Shaping a Minibinder Against DinB

The starting design is a 64-residue minibinder that meets its target with an N-terminal loop and two helices. The target is damage-inducible protein DinB from Acidobacteriota, possibly a single domain of it.

Target sequence: MATRQPLDVGRELLHAFEHSTRVSEHLVSVLPPQLWHAESPNKRRDIAAIVAHMQSLRRTFAKLGGARPVAPPLKAASSTPLEACRALQQSREALTKLFEGALARGEGRIKGLPRRTVNMMLYLVQHEAHHRGQICGLARDLGHRLSSDDVMRIWGWKKL

Starting binder: MDDYNLDEDKTPQGKRLLDAFLAFMRSDPGTPEHDRAAREHMRLAGQYDANLAKAQYRRRQADQ

The two are predicted to dock like this:
């Protein structure tokens, strides 16, 4: 008997959330390392600081929601892209586990978080996309364009 | 300000920004409370970003 694939909204939301956070890690991994601390031509934060901020927001909601272990912070002045990728991997895993548990238990709100479960997940997806846009724009201002393949990976048109 | 991690920033500025952010996140859209919290959050976030950018610039000048 052929089986329809039933819609599992929770599983699909979790996959989309995890994918969004992995796209940010991919972006960090493919930027030339010399850009990481390069001075912004617009007198704004550098790439390292933007990524430290992204990690800080992940950590803020992980802490508030009781996710463990708490991934390490990133220090913008001294961090490296490799350190950032590892730290982002750890915060992704902590948050993914937190949301997976809540979705599996049907929890519409996780105690401690300021928004309902799905709203929190979507806020983090939006926040990551916003800052990825800032990073790509800054890289371009510094003379670096992502490859066509990496642009496609960031947009989900090509596998990471 | 050497720590760009808002969740660990214990300065009065960092604490005010985090509090404003959470007040904005917790409030109901369409209420006067939400509108006030959103404006305060945006104002403080802009100041915080500008201060971080200045701190990075000063460190680069000191390292030269």
């Amino acid at each position: 008997m052929a089986t329809r694939q039933p819609l599992d909204v929770g599983r699909e939301l979790l996959h989309a959330f995890e994918h969004s956070t992995r796209v940010s890690e991919h972006l960090v991994s493919v930027l030339p390392p010399q850009l990481w601390h390069a001075e912004s031509p617009n007198k704004r934060r550098d790439i390292a600081a933007i990524v430290a901020h992204m990690q800080s927001l992940r950590r803020t909601f992980a802490k508030l929601g009781g996710a463990r272990p708490v991934a390490p912070p990133l220090k913008a002045a001294s961090s490296t892209p490799l350190e950032a990728c590892r730290a982002l991997q750890q915060s992704r895993e902590a948050l993914t586990k937190l949301f997976e548990g809540a979705l599996a238990r049907g929890e519409g709100r996780i105690k401690g978080l300021p928004r309902r479960t799905v709203n929190m997940m979507l806020y983090l997806v939006q926040h990551e996309a916003h800052h990825r846009g800032q990073i790509c724009g800054l890289a371009r201002d510094l003379g670096h364009r992502l490859s066509s393949d990496d642009v496609m990976r960031i947009w989900g048109w090509k596998k990471l | 300000m050497d720590d760009y991690n808002l969740d660990e920033d214990k300065t009065p500025q960092g604490k005010r920004l985090l509090d404003a952010f959470l007040a904005f996140m917790r409030s109901d859209p369409g209420t006067p409370e939400h509108d006030r919290a959103a404006r305060e959050h945006m104002r403080l976030a802009g100041q915080y970003d500008a201060n971080l950018a200045k701190a990075q610039y000063r460190r680069r000048q000191a390292d030269q």

The binder's loop runs along target S56, R59, K63 and L74. Helix 1 rests on a largely hydrophobic patch that includes target L57, F61 and Y123, while helix 2 faces the target loop spanning H37 to D46. Every structure and binding effect here comes from computation, with no experiment behind it. Each candidate is made from the current lead, initially the starting design, and compared with it.

Is there any binding benefit from N5D/L6M/D49K? Result: None, the set is a predicted liability. In the lead's loop, N5 hydrogen-bonds to the backbone of target L74, and the L6 backbone bonds to target S56. On helix 2, D49 forms a salt bridge with target R45. The candidate has no reliable docked position. Lysine facing arginine plausibly repels, but the three effects cannot be separated.

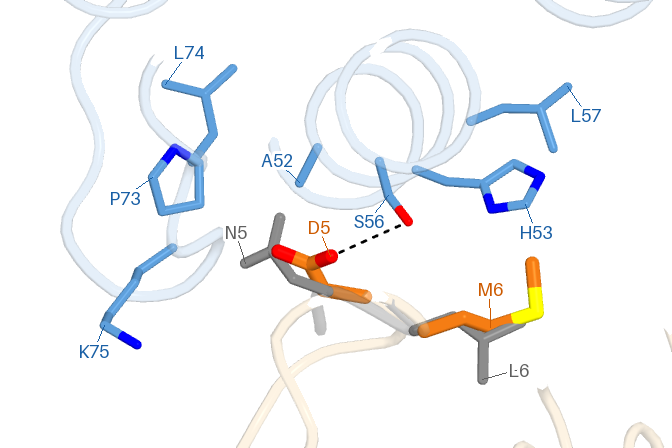
N5D and L6M near target S56, L74 and K75, with old side chains gray, new ones orange and target residues blue. Only one of the repeated predictions is pictured each time, with dashes for its possible hydrogen bonds; the text follows the consensus of the predictions, so the two can differ.

Does N5D/L18I/F24L leave binding intact? Result: No, it is predicted to impair binding. The binder shifts, with D5 lying against target A77 instead of bonding to target L74, and L6 and D7 losing their hydrogen bonds to target S56. Helix 1 residues L18 and F24 only graze the target to begin with. Aspartate lacks asparagine's hydrogen-bond donor, which may unseat the loop, though N5D is not tested alone.

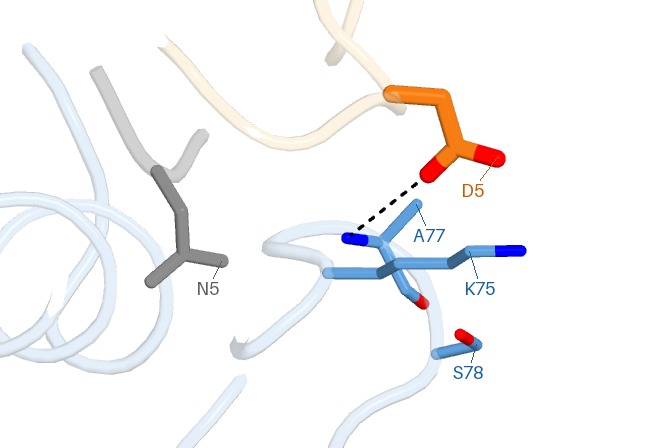
N5D near target K75, A77 and S78, with the old binder laid onto the new pose.

Following D7A/F21Y/F24Y, how does the binder compare with the current lead? Result: It is predicted to bind worse. D7 normally hydrogen-bonds to target S56 and pairs with target R59 and K63, while F21 nestles against target L57, F61 and Y123. The model cannot place this candidate with confidence. Losing the charge or pushing a hydroxyl into a greasy patch could each be responsible.

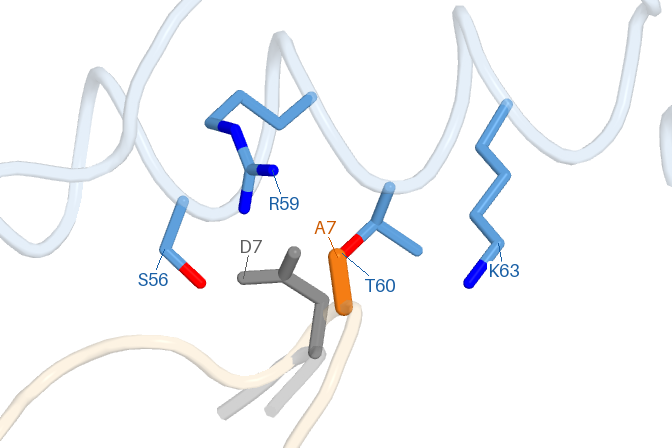
D7A beside target S56, R59, T60 and K63.

Does N51D bring any binding benefit? Result: Yes, a predicted benefit, and it becomes the current lead. Neither residue at this helix 2 position keeps a steady hold on the target, so contacts do not explain the gain.

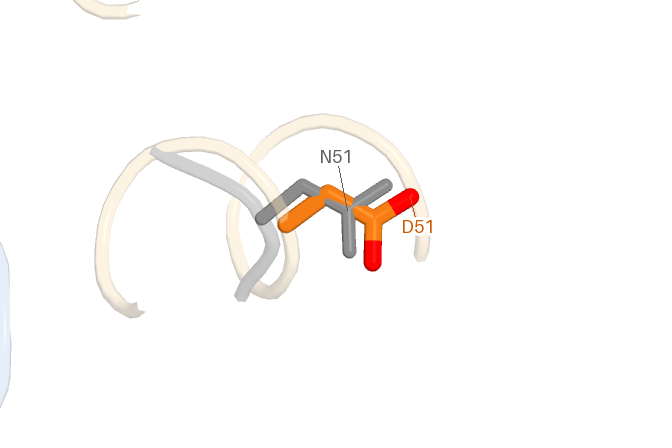
N51D, with no target residue close enough to be drawn.

Does binding survive N5L intact? Result: No, predicted binding is severely impaired. Leucine cannot make the side-chain hydrogen bond that N5 offers the backbone of target L74, and no convincing complex emerges. As with aspartate, the missing amide donor is a likely cause.

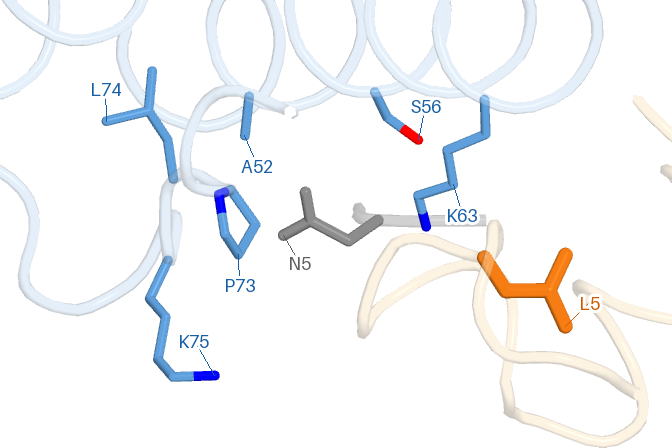
N5L near target P73, L74 and K75, with the variant laid onto the earlier design's pose.

After D49Y, how does the binder compare with the lead? Result: It is expected to bind far worse. Tyrosine replaces the charge that pairs with target R45 with a bulky neutral ring, and the docking becomes uncertain. This single mutation suggests that a compact acid suits the spot.

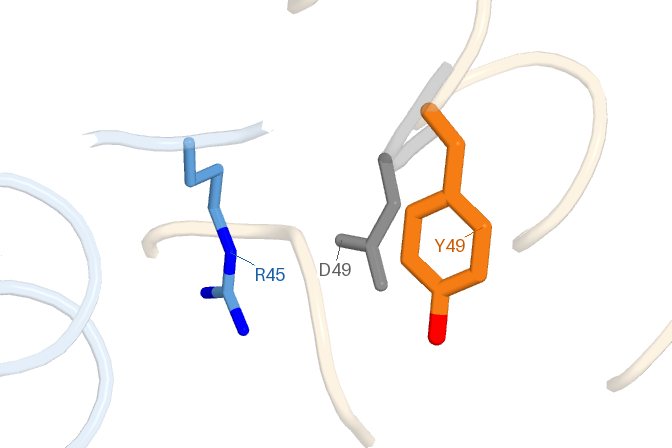
D49Y beside target R45.

Is anything gained from M25V? Result: No, it is a major predicted liability. From helix 1, M25 reaches among target F61, P114, R115, M120 and Y123, and its backbone bonds to target R115. With valine, the binder finds no dependable placement. A short, branched side chain probably cannot fill that space, and it is also less comfortable in a helix.

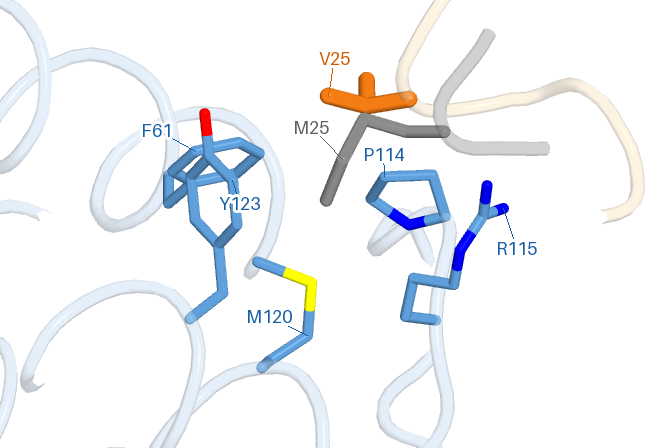
M25V among target F61, P114, R115, M120 and Y123.

Does E8Y preserve binding? Result: No, modelled binding falls sharply. In the lead's loop, E8 forms salt bridges with target R59 and K63. Tyrosine cannot replace them and the pose becomes unreliable, suggesting that this basic patch needs an opposing charge.

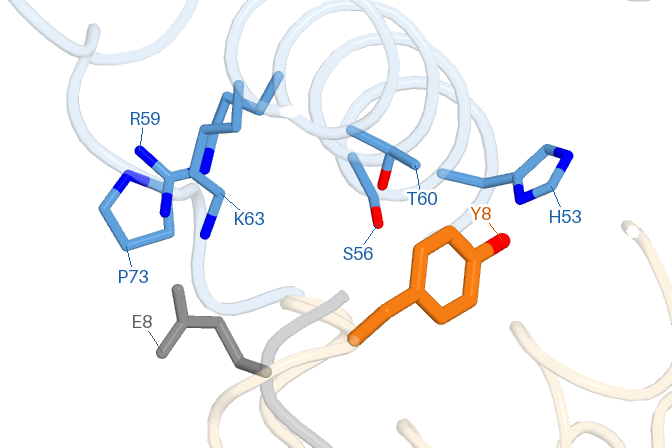
E8Y near target S56, R59 and K63.

How does the binder compare with the lead following E8P/D49E/R60L? Result: It is predicted to bind far worse, with no trustworthy pose. Proline removes the E8 salt bridges, and glutamate lengthens the acid facing target R45. On helix 2, leucine gives up R60's salt bridge with target D46 and hydrogen bond to the backbone of target H37. The blame cannot be divided among them.

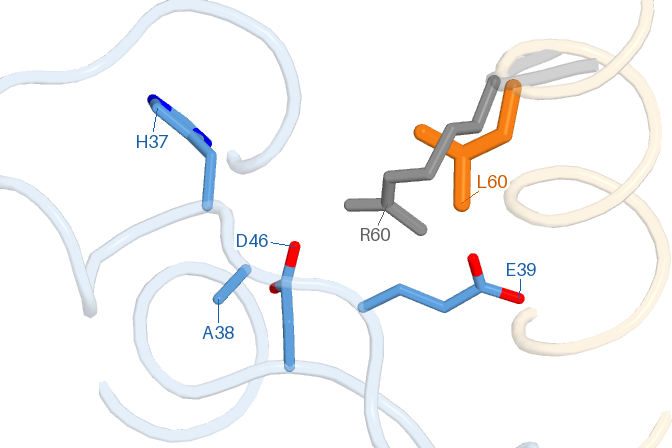
R60L near target H37, E39 and D46, with the variant laid onto the earlier design's pose.

Does F21M offer any binding benefit? Result: None, it carries a large predicted cost. Methionine still touches target L57 and F61 but loses target Y123. Farther away, N5 lets go of target L74, and Y4 leaves target R45 and A49. New contacts elsewhere do not compensate, so the shape of the ring seems to matter beyond its hydrophobicity.

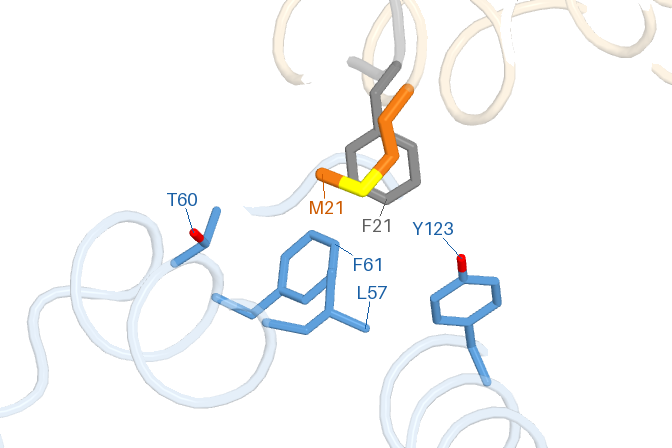
F21M against target L57, T60, F61 and Y123.

Is binding left intact by D7P/R60L? Result: No, it is expected to suffer badly. Both mutations remove salt bridges, D7's with target R59 and K63 and R60's with target D46. Proline also lacks a backbone NH and constrains the loop beside target S56. No credible pose remains, and either change could be the cause.

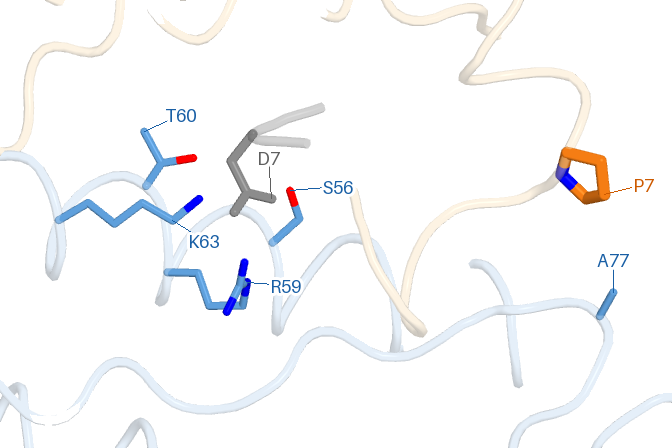
D7P near target S56, R59 and K63, with the variant laid onto the earlier design's pose.

With Y4F/L52Q/Q56M, how does the binder compare with the lead? Result: It is predicted to bind better and takes over as the current lead. In the loop, F4 does not keep Y4's steady contact with target R45 and A49. On helix 2, Q52 gains contact with target R45, and M56 lies against target R45 and D46, where Q56 hydrogen-bonded to the latter. The unchanged Y57 gains hydrogen bonds to the backbone of target S40 and R44. Helix 2 may be better seated, but the credit belongs to the set.

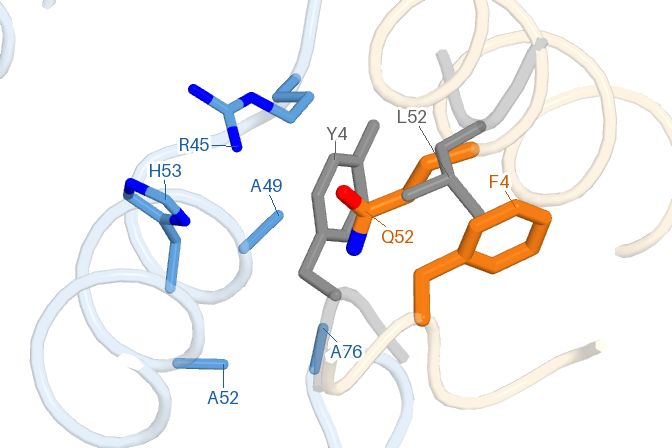
Y4F and L52Q near target R45, A49 and H53.

Is there a binding benefit from M56E? Result: None, it is a serious predicted liability. M56 rests on target R45 and D46, whereas the glutamate version cannot be docked with confidence. Since neutral glutamine and methionine both fit here, repulsion from target D46 is a reasonable explanation.

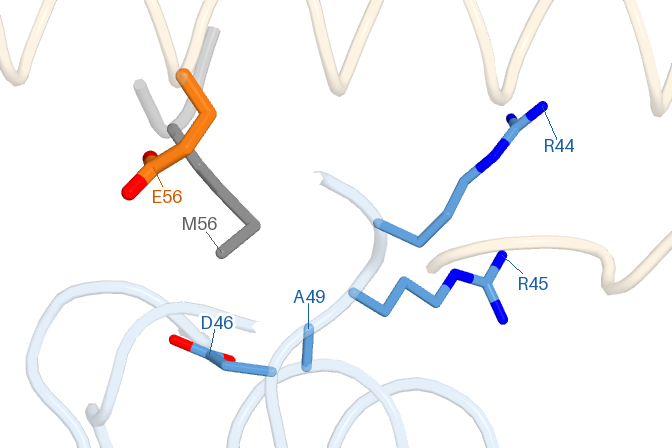
M56E beside target R45 and D46.

Does D3Y/A53S keep binding intact? Result: Yes, and predicted binding improves, making this the current lead. Loop position 3 moves from target K75 to target A77, while D2 takes up target K75 and bonds to the backbone of target A76. On helix 2, S53 keeps alanine's contact with target R44 and adds a hydrogen bond to the backbone of target R45, as a small hydroxyl can. M56 trades target D46 for target A49. Either mutation may contribute.

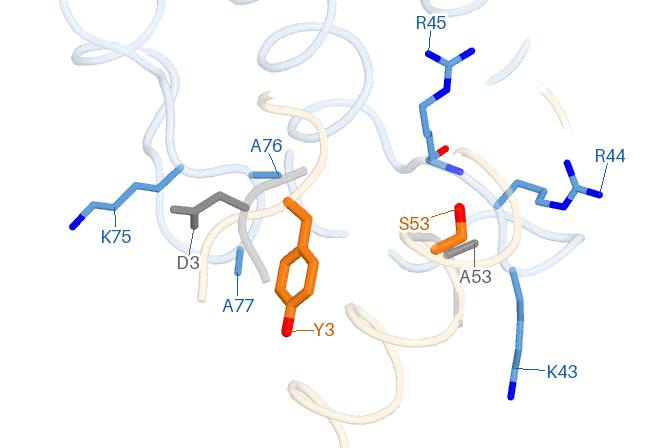
A53S and D3Y with target R44, R45, K75 and A77.

Following D2P/E8R/Y57S, how does the binder stand against the lead? Result: It is computed to bind far worse, and its placement is uncertain. Proline replaces the acid beside target K75, arginine brings like charge to target R59 and K63, and serine is probably too short to reach the target backbone as Y57 does. All three are plausible culprits.

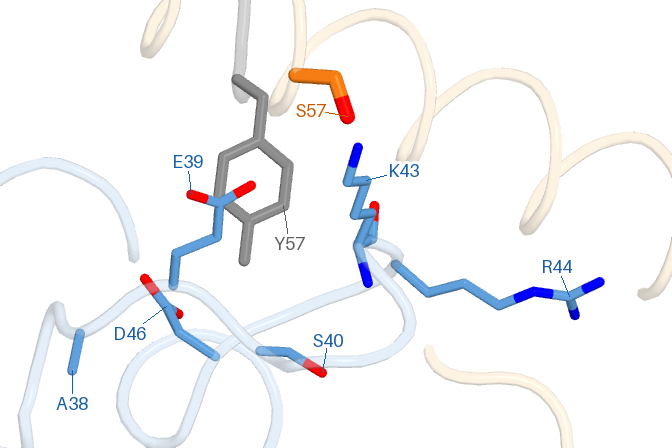
Y57S near target E39, S40, K43 and R44.

Does any binding benefit come from A50W? Result: No predicted benefit and no harm, so the lead stays. On helix 2, tryptophan lies against target R44, which alanine only brushes, but D49 loses its packing against target R45. The gain and loss may cancel.

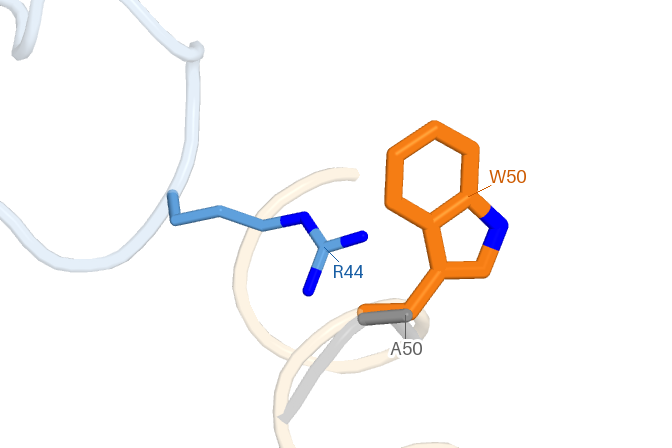
A50W beside target R44.

Does F24M/Y57F leave binding unharmed? Result: No, it is predicted to weaken binding. Position 24 only skims target R115 either way. F57 keeps target K43 but loses target E39 and the hydrogen bonds to target S40 and R44, while D49 and S53 also lose packing. The missing hydroxyl is the likelier cause, though it is not isolated.

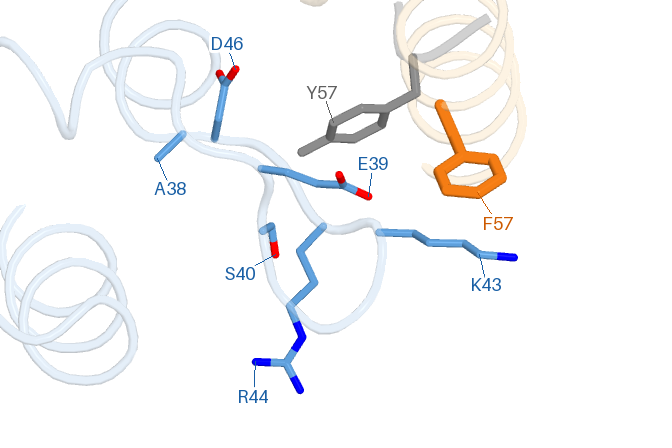
Y57F near target E39, S40, K43 and R44.

After Y3D/F4Y, how does the binder compare with the lead? Result: It is predicted to bind worse. Both positions revert to their starting residues. D3 returns to target K75, and D2 loses its hold on target K75 and A76. F4, which in this lead sits against target R45 and A49, gives way to a tyrosine touching target R45 and H53. This supports Y3 and F4 as a pair, without showing that A53S is dispensable.

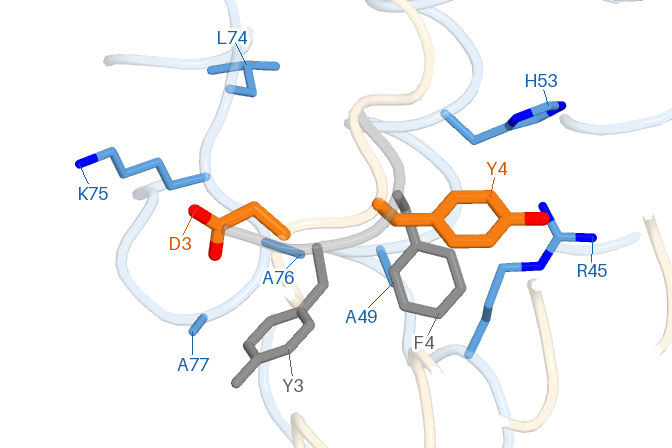
F4Y and Y3D near target R45, H53, K75 and A77.

The best design overall carries D3Y/Y4F/N51D/L52Q/A53S/Q56M. It has a confidently modelled interface and is predicted to bind far better than the start.

Final binder: MDYFNLDEDKTPQGKRLLDAFLAFMRSDPGTPEHDRAAREHMRLAGQYDADQSKAMYRRRQADQ

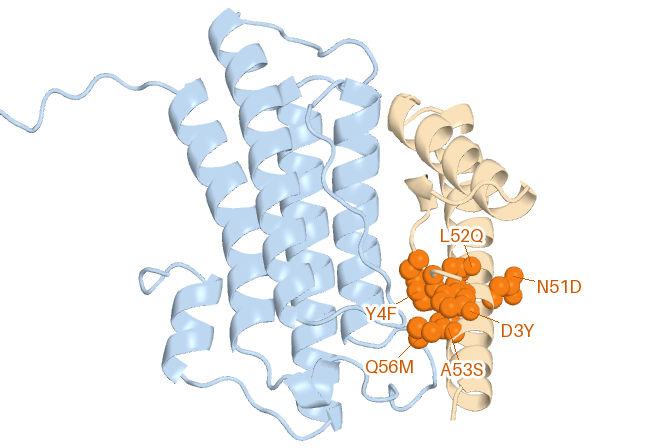
The final complex, with the target pale blue, the binder pale orange and side chains that differ from the start as orange spheres.

In the binder's loop, the predictions favor an amide at 5 for the backbone of target L74, acids at 7 and 8 for target R59 and K63, and the Y3/F4 pair. On helix 1, they favor phenylalanine at 21 and a long hydrophobic side chain at 25 to cover the patch around target F61 and Y123.

On helix 2, they favor aspartate at 49 facing target R45, a neutral residue at 56 and, for reasons unexplained, aspartate at 51. Small, polar S53, the hydroxyl-bearing Y57 and the basic R60 suit the target's H37 to D46 loop, though they, like D7, are tested only in combinations. The predictions argue against removing or reversing paired charges, making position 5 hydrophobic, trimming the hydrophobic anchors and placing an acid next to target D46.